# Designing an antibody Fv against a cupin domain

Target sequence: MSSPDGGSMMPAVTLPTDRQWYGQDGRVAAVDSPLREAETHQLGATTMRFLVTHDMTEGRFGLFRWEMGPDSGGASPHFHRNIAETFIVLDGAVGLYDGQRWVTRGPGDVVYVPEGGIHGFRQEGEDPSTMLILFVPGPRREEYFLELVDVVTNDRTLSEEEWRELWARHDQYPAT

Starting antibody, heavy and light variable domains: VH: EVQLVESGGGLIQPGGSLRLSCVVSGFTSTIFYDSWIRQAPGKGLEWVSVIDRNGKISYADSVKGRFTISRDSSQNTLYLQMNSLRAEDTAVYYCARYEFGEMAWGQGTLVTVSS VL: DIQMTQSPSPLSASVGDRVTITCQASQDIGISLNWYQQKPGKAPKLLIHDISILQAGVPSRFSGSGSGTDFTFTISSLQPEDIATYYCQQDLSLPYTFGGGTKVEIK

Modelled complex:
């Protein structure tokens, strides 16, 4: 007769077992990231706030806040090989590219982009907008944002090849 | 191109102190991570210490409390103050700077801890 | 600490051979895996970061692949100048740990 104790196969979902907590009790482990203490950088007219970075999660995810206005740049259509990306609009209007068209999204809207998914974003309209960008997993994406800040701050003019090299260092590939 | 040159290595008795210096040139940014990595003779690489872009410092357990990493205010020179040296600290010490996906290493300086 | 185990060590091959070095992490490190080259008497040099992303100026015969705990470094056609020791390294969490190294020699 069959045995119910050892017969369960779990092929549909495989999770890394080294990520489970095996202790008998919970632990004091929360990481607090108050907004006013967040590492903050300007990229042109955009204010970027680094809420949860790679080192804070040991690479599990990254979470960034984007505050944009009418003079803010955006991200042209592109994709990542190793990162899923989720946009969460908190205020105002944000244009989001879904791989086929630009759509306008507002407060409470969410757009999830899996690895390989073509996406982009831009400010819509004259009123300021705010969104969160979640990366899963969380490589050191903050280094890409800081390299962009360095380019702008030093008024660097990069060739097409230099831009492609910069993007490739950060797992970013333009859609063509 | 970023270039790093270490100095300050030499022969020292156990319990002694040395200060390593690493002069950095050719950098284009103020946003970088600085590290010390060591390699005992005939052995592999061992991370020793890092100071990140925000000035946050971390050490390997084997050197914590004995070694201190620092940078001067110009950020052109990285230091490693090594106190209470032990025979197992004998190694070539490399400094390295990571800047926007690229990493540059110095040539290394030998520290020998022996009586 | 996250332990990194490399194989083979050492490795001997002929010019033109495909060379494969493997690296295994003691736990899932995601994509936080780098490859370094250290030529005799020289400092190490970063070749590949985040599993597969080549540093500027690194020849296309070098490549990396893998995920999670199992990673592979490949030289598609070994050249005389590729004599070196190759190290994997995780940078997911401190202490950042290196594999034991694989010394590649020409037959």
């Amino acid at each position: 007769m069959s045995s119910p104790d050892g017969g369960s196969m779990m092929p549909a979902v495989t999770l890394p077992t080294d990520r489970q907590w095996y202790g008998q009790d919970g632990r004091v482990a929360a990481v607090d990231s108050p907004l006013r203490e967040a590492e903050t950088h300007q990229l042109g007219a955009t204010t970027m706030r680094f809420l949860v970075t790679h080192d804070m999660t040991e690479g599990r995810f990254g979470l960034f806040r984007w505050e944009m206005g009418p003079d803010s740049g955006g991200a042209s259509p592109h994709f990542h090989r190793n990162i899923a990306e989720t946009f969460i609009v908190l205020d105002g209007a944000v244009g989001l590219y879904d791989g086929q068209r630009w759509v306008t999204r507002g407060p409470g809207d969410v757009v999830y982009v899996p690895e390989g998914g073509i996406h982009g974003f831009r400010q819509e309209g004259e009123d300021p907008s705010t969104m969160l960008i979640l990366f899963v997993p969380g490589p050191r994406r903050e280094e890409y944002f800081l390299e962009l800040v360095d380019v702008v701050t030093n008024d660097r003019t990069l060739s097409e090849e230099e831009w492609r090299e910069l993007w490739a260092r950060h797992d970013q590939y333009p859609a063509t | 191109e970023v270039q790093l040159v270490e100095s300050g290595g030499g022969l020292i008795q156990p319990g002694g102190s040395l200060r390593l210096s690493c002069v950095v040139s050719g950098f284009t940014s103020t946003i970088f991570y600085d590290s010390w990595i060591r390699q005992a003779p005939g052995k592999g690489l061992e991370w020793v210490s890092v100071i990140d872009r925000n000035g946050k410092i971390s050490y390997a357990d084997s050197v914590k409390g004995r070694f201190t990493i620092s940078r001067d205010s110009s950020q052109n020179t990285l230091y490693l103050q090594m106190n209470s040296l032990r025979a197992e600290d004998t190694a070539v010490y490399y400094c390295a700077r990571y800047e926007f996906g690229e990493m540059a290493w110095g040539q290394g300086t030998l520290v020998t801890v022996s009586s | 600490d996250i332990q990194m185990t490399q194989s083979p060590s050492p490795l001997s091959a002929s010019v033109g051979d495909r060379v494969t070095i493997t690296c295994q992490a003691s736990q899932d490190i995601g994509i936080s895996l780098n490859w370094y080259q250290q030529k005799p008497g020289k400092a190490p040099k970063l070749l590949i970061h985040d599993i597969s992303i080549l540093q500027a100026g690194v020849p296309s015969r070098f490549s990396g692949s893998g995920s999670g705990t199992d990673f592979t470094f490949t030289i598609s056609s070994l050249q005389p100048e590729d004599i070196a020791t190759y190290y994997c390294q995780q940078d997911l969490s401190l202490p950042y740990t290196f594999g034991g190294g694989t010394k590649v020699e020409i037959k």

The target is a cupin type-2 domain-containing protein from the Terrabacteria group. The site includes an acidic helical stretch from E142 to D150, the loop before it with P137, P139 and R140, and a second helical segment around R169. Another patch runs from H54 and D55 into the loop at E58 to R60.

Residues are numbered sequentially along each chain, and antibody residues are marked heavy or light. All structures here are models, so read every effect on binding as a prediction, not a measurement. The starting antibody, which has no reliably modeled placement on the target, is the first lead, and each mutant is compared with the current lead.

## The heavy loops and the target helices

What happens when heavy I31L and heavy G101Y are made together?

Predicted binding is stronger, and this mutant becomes the current lead. The antibody now takes a defined position. Heavy L31, in CDR-H1, rests against target L146. Heavy Y101, in CDR-H3, lies against target E143 and H170 and hydrogen bonds to the backbone of R140. Tyrosine offers a broad ring and a hydroxyl where glycine has no side chain, which plausibly helps anchor the loop, but the two substitutions share the credit.

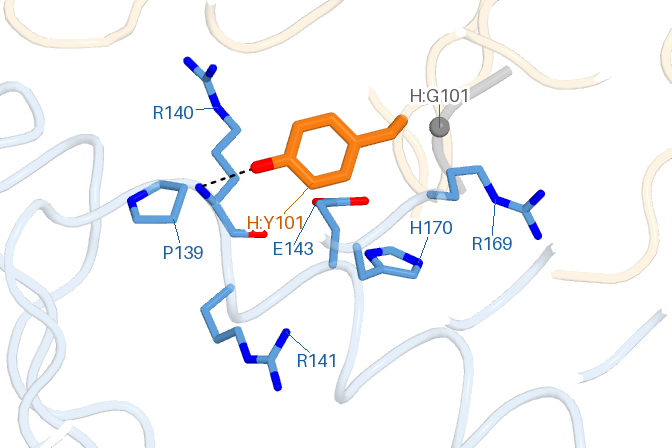
Heavy G101Y beside target P139, R140, R141, E143, R169 and H170, with the old side chain gray, the new one orange and target residues blue. Throughout, dashed lines are the polar contacts of just the one model drawn; the text follows the consensus of the predictions, so the two can differ.

How does heavy E102T, further along CDR-H3, compare?

Predicted binding is about the same, so the lead keeps its glutamate. Heavy E102 lies along target R169 and forms a salt bridge with it, whereas the shorter threonine only grazes it. The salt bridge apparently brings little net benefit.

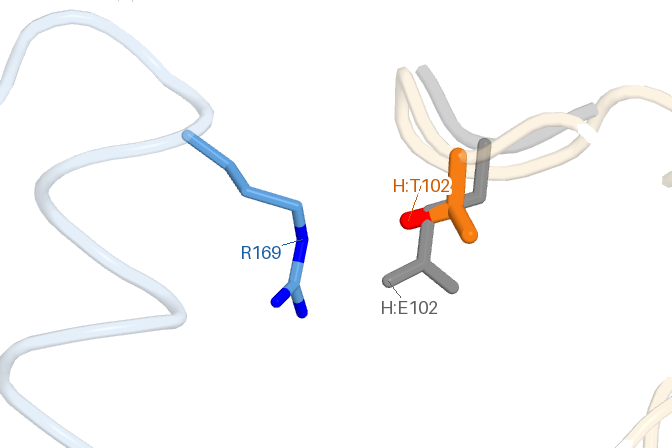
Heavy E102T with target R169.

And heavy E102Q?

This substitution is computed to be favorable and is carried forward. Glutamine gives up the salt bridge but still lies along target R169. One reading is that the position benefits from a long side chain without negative charge, since the acidic target E147 is nearby. Threonine would then have gained nothing because it sheds the reach along with the charge.

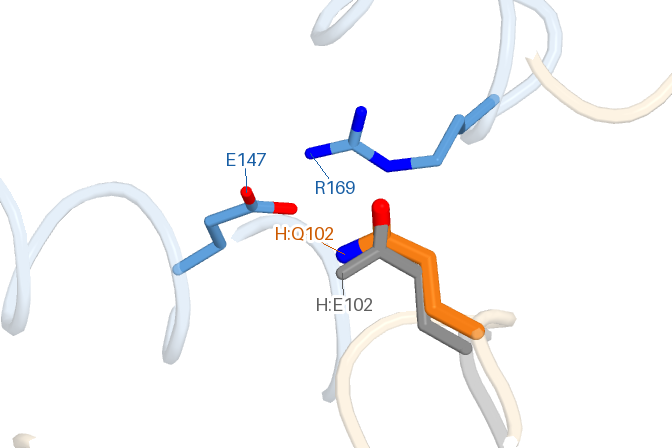
Heavy E102Q with target E147 and R169.

What does a positive charge do here, in heavy Q102R?

It leaves predicted binding essentially unchanged, and glutamine stays. The arginine keeps the contact with target R169 and adds a salt bridge to E147, but it also sets its charge close to that of R169. Attraction and repulsion may roughly cancel. Elsewhere, light A56 gains contact with target E165, while heavy Y101 stops resting against R140.

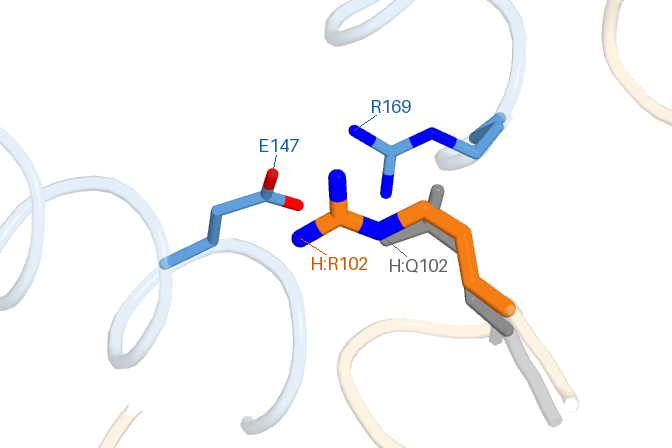
Heavy Q102R with target E147 and R169.

## Around target R140 and E58

What is the effect of heavy Y98S with light Y96K?

The pair is computed to be neutral and is not kept. Heavy Y98, in CDR-H3, only brushes target R140 and E143, and serine makes no lasting contact. Light Y96, in CDR-L3, hydrogen bonds to target R140, while lysine puts a like charge beside it.

Heavy F100 also loses a backbone hydrogen bond to target E143, and heavy Y101 no longer rests against R140, though heavy Q102 gains a hydrogen bond to R169. The contacts alone do not explain why so many losses cost so little.

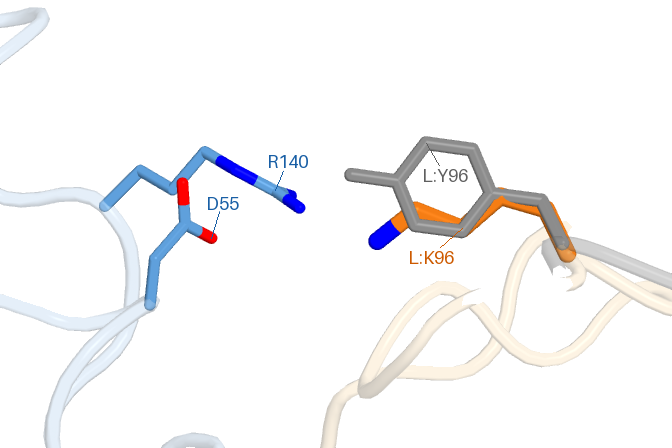
Light Y96K with target D55 and R140.

How does heavy Y33G fare alongside light S93K?

Predicted binding is stronger, and both enter the lead. Light S93, in CDR-L3, has only a glancing contact with target E58. Lysine is long enough to lie along that glutamate and form a salt bridge with it.

Heavy Y33, in CDR-H1, skims target D55 and E143, and glycine gives up those contacts. Heavy R53 also loses a salt bridge to target E143. The new charge pair is a plausible source of the gain, although the lysine is not tested alone.

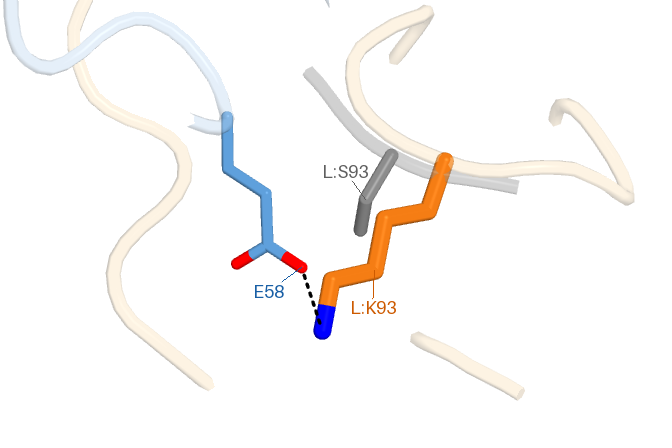
Light S93K with target E58.

## The middle of CDR-H3

What does heavy Q102R do in this new background?

Once more, predicted binding hardly moves, and the lead retains glutamine. Here heavy Q102 both lies along target R169 and hydrogen bonds to it. Arginine trades that hydrogen bond for a salt bridge with target E147, while staying against the like-charged R169. A position flanked by opposite charges seems to offer arginine no net advantage over a neutral amide.

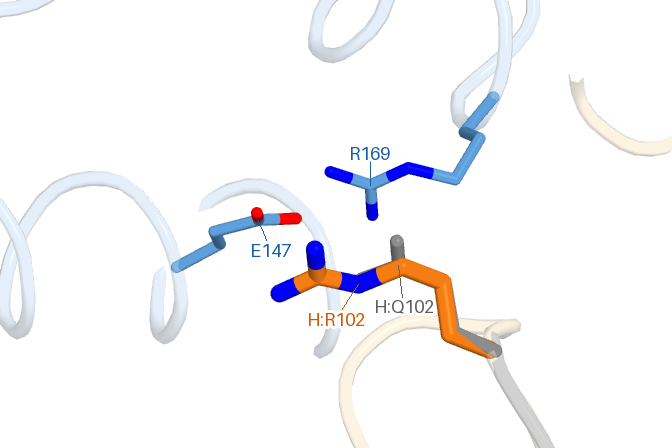
Heavy Q102R with target E147 and R169.

What follows from heavy F100L?

Predicted binding is far weaker, and the substitution is dropped. Heavy F100 sits against target L146, E147 and D150 on the helix surface. With leucine, the antibody can no longer be placed with confidence. Leucine is hydrophobic too, so the size and flat shape of the phenyl ring probably matter as well as its nonpolar character.

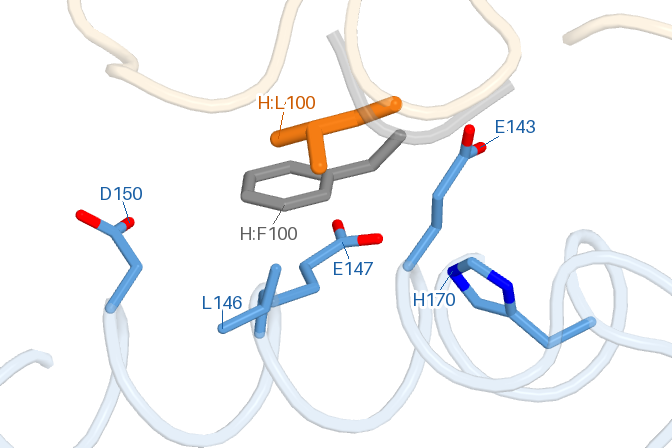
Heavy F100L with target E143, L146, E147, D150 and H170.

What about heavy F100Y, combined with heavy S29D?

This combination is computed to be strongly unfavorable, and the lead stands. The model finds no dependable placement, so there are no new contacts to inspect. Tyrosine adds a hydroxyl that may not fit where heavy F100 meets target L146, E147 and D150. Heavy S29, in CDR-H1, just reaches target D150, which could repel an aspartate. Either substitution could be responsible.

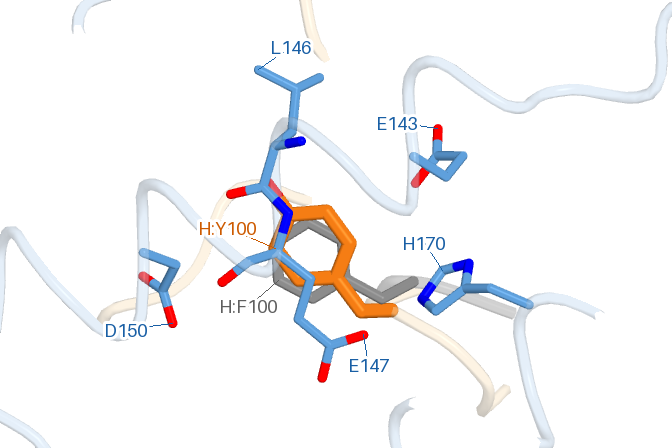
Heavy F100Y superimposed on the lead's pose, with target E143, L146, E147, D150 and H170.

## The first and second CDRs and their neighbors

What does light G30Q do in CDR-L1?

It makes predicted binding stronger and joins the lead. The glycine has no consistent contact with the target, whereas glutamine reaches target G59. A long, neutral, polar side chain plausibly suits this loop, where G59 lies between the charged E58 and R60.

The heavy chain adjusts too. Heavy Y98 gains a hydrogen bond to target E143, and heavy F100 takes over from heavy Y101 in resting against that residue. The gain belongs to this single substitution, but part of it may be indirect.

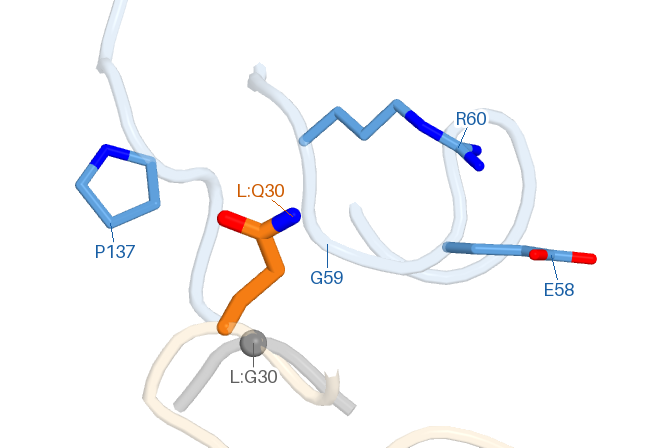
Light G30Q with target E58, G59, R60 and P137.

How do heavy R53H and light I53V perform together?

Predicted binding is much weaker, so neither is kept. In the lead, heavy R53 in CDR-H2 forms a salt bridge with target E39 and leans on L146. Light I53 in CDR-L2 nestles against target R169 and D171. The mutant has no trustworthy pose. Histidine is shorter than arginine and mostly uncharged, and valine is smaller than isoleucine, so lost reach at either position could be the cause.

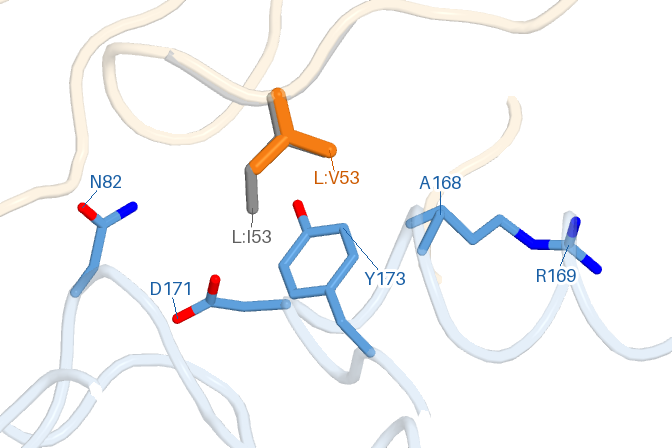
Light I53V superimposed on the lead's pose, with target N82, A168, R169, D171 and Y173.

What happens when heavy F100Y is paired with heavy F27E?

The result is computed to be highly unfavorable, and the lead is unchanged. Again the model cannot settle on a placement. In the lead, heavy F100 covers target E143, L146, E147 and D150, and its backbone hydrogen bonds to R169.

Heavy F27 makes no steady contact with the target, though a charge there could disturb the shape of CDR-H1. Two different pairings now cast suspicion on tyrosine at heavy 100, but neither isolates it.

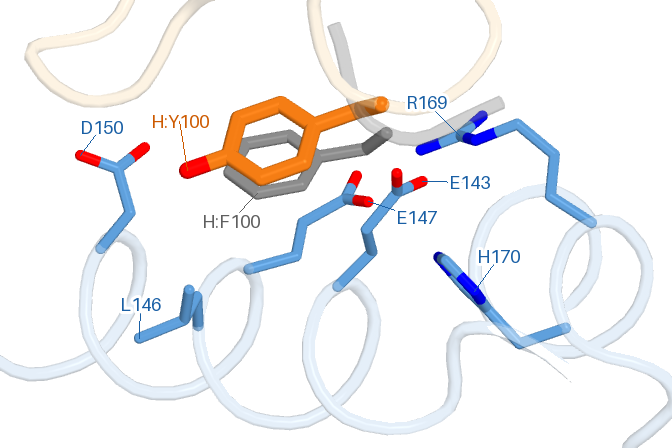
Heavy F100Y with target E143, L146, E147, D150, R169 and H170.

## CDR-L3 and the surrounding loops

What comes of combining heavy L31V, heavy N54K and light L92T?

Together they are computed to be favorable, and all three pass into the lead. Light L92, in CDR-L3, rests against target E58, while threonine hydrogen bonds to that residue's backbone. Light Q30 also gains contact with target R60.

Heavy V31 retains only a faint touch on target L146, where leucine sits more fully. Heavy K54, in CDR-H2, just reaches target E39, whereas asparagine has no regular contact. The threonine hydrogen bond is the clearest addition, but its share of the gain cannot be separated out.

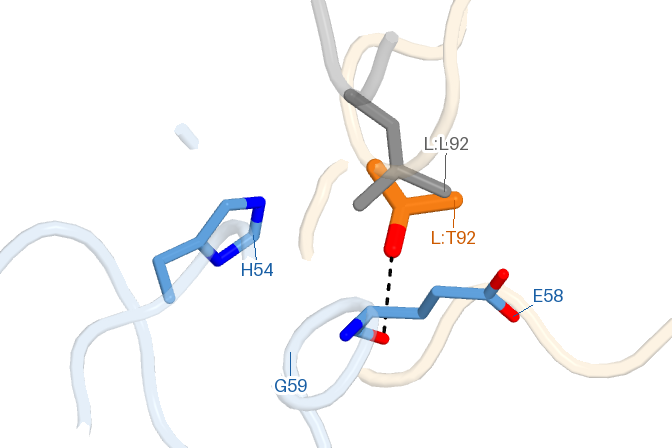
Light L92T with target H54, E58 and G59.

How does light I31P with light Y96R turn out?

Predicted binding is far weaker, and the mutant is set aside. In the lead, light I31 in CDR-L1 sits against target P137 and P139, and light Y96 hydrogen bonds to R140. The mutant adopts a different pose. There, light P31 grazes target Q42 and T47, and light R96 forms a salt bridge with target D71 and a hydrogen bond to its backbone.

Proline may reshape the loop and spoil a nonpolar contact, while arginine could be repelled by target R140. Lysine at light 96 is tolerated in the earlier pairing, so charge alone is an uncertain explanation.

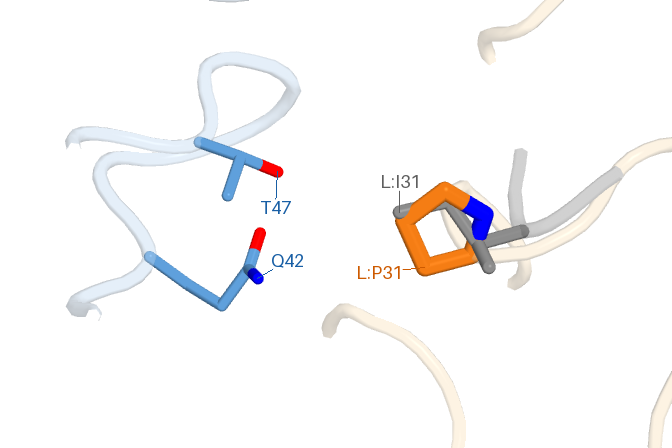
Light I31P with target Q42 and T47, with the lead superimposed on the mutant's pose.

## What the target wants from a binder

The best design overall is the lead formed by heavy L31V, heavy N54K and light L92T. Relative to the start, it carries heavy I31V, Y33G, N54K, G101Y and E102Q, and light G30Q, L92T and S93K. Its predicted binding is far stronger, and its interface is modeled with confidence.

Final sequence: VH: EVQLVESGGGLIQPGGSLRLSCVVSGFTSTVFGDSWIRQAPGKGLEWVSVIDRKGKISYADSVKGRFTISRDSSQNTLYLQMNSLRAEDTAVYYCARYEFYQMAWGQGTLVTVSS VL: DIQMTQSPSPLSASVGDRVTITCQASQDIQISLNWYQQKPGKAPKLLIHDISILQAGVPSRFSGSGSGTDFTFTISSLQPEDIATYYCQQDTKLPYTFGGGTKVEIK

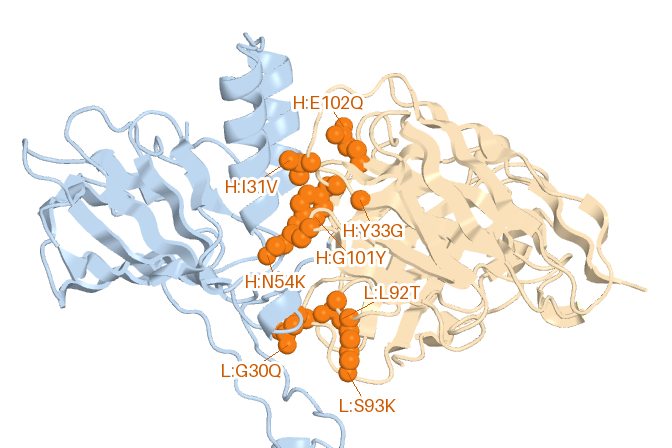
The final complex, with the target pale blue, the antibody pale orange and side chains that differ from the start as orange spheres.

The predictions favor an aromatic CDR-H3 against the target helices. Heavy F100 covers target E143, L146, E147 and D150, heavy Y101 meets H170 and the R140 backbone, and heavy Y98 hydrogen bonds to E143. At heavy 102, beside target R169, a long side chain without negative charge does best, with glutamine and arginine about level.

Along the target loop from E58 to R60, the predictions favor polar side chains: glutamine at light 30, threonine at light 92 and lysine at light 93. Supporting contacts include heavy R53 with target E39, light I31 with P137 and P139, and light I53 with R169 and D171. Light D91 and Y96 engage target R140, light H49 bonds to the R169 backbone, and light S52 bonds to N82.

The clearest substitution to avoid is heavy F100L. The predictions also warn against heavy F100Y, shortening heavy R53 and light I53 together, and pairing light I31P with Y96R, although that evidence comes only from combined substitutions. They favor judging a salt bridge by its surroundings: on this surface of mixed charges, gaining or losing one does not by itself tell which way predicted binding will move.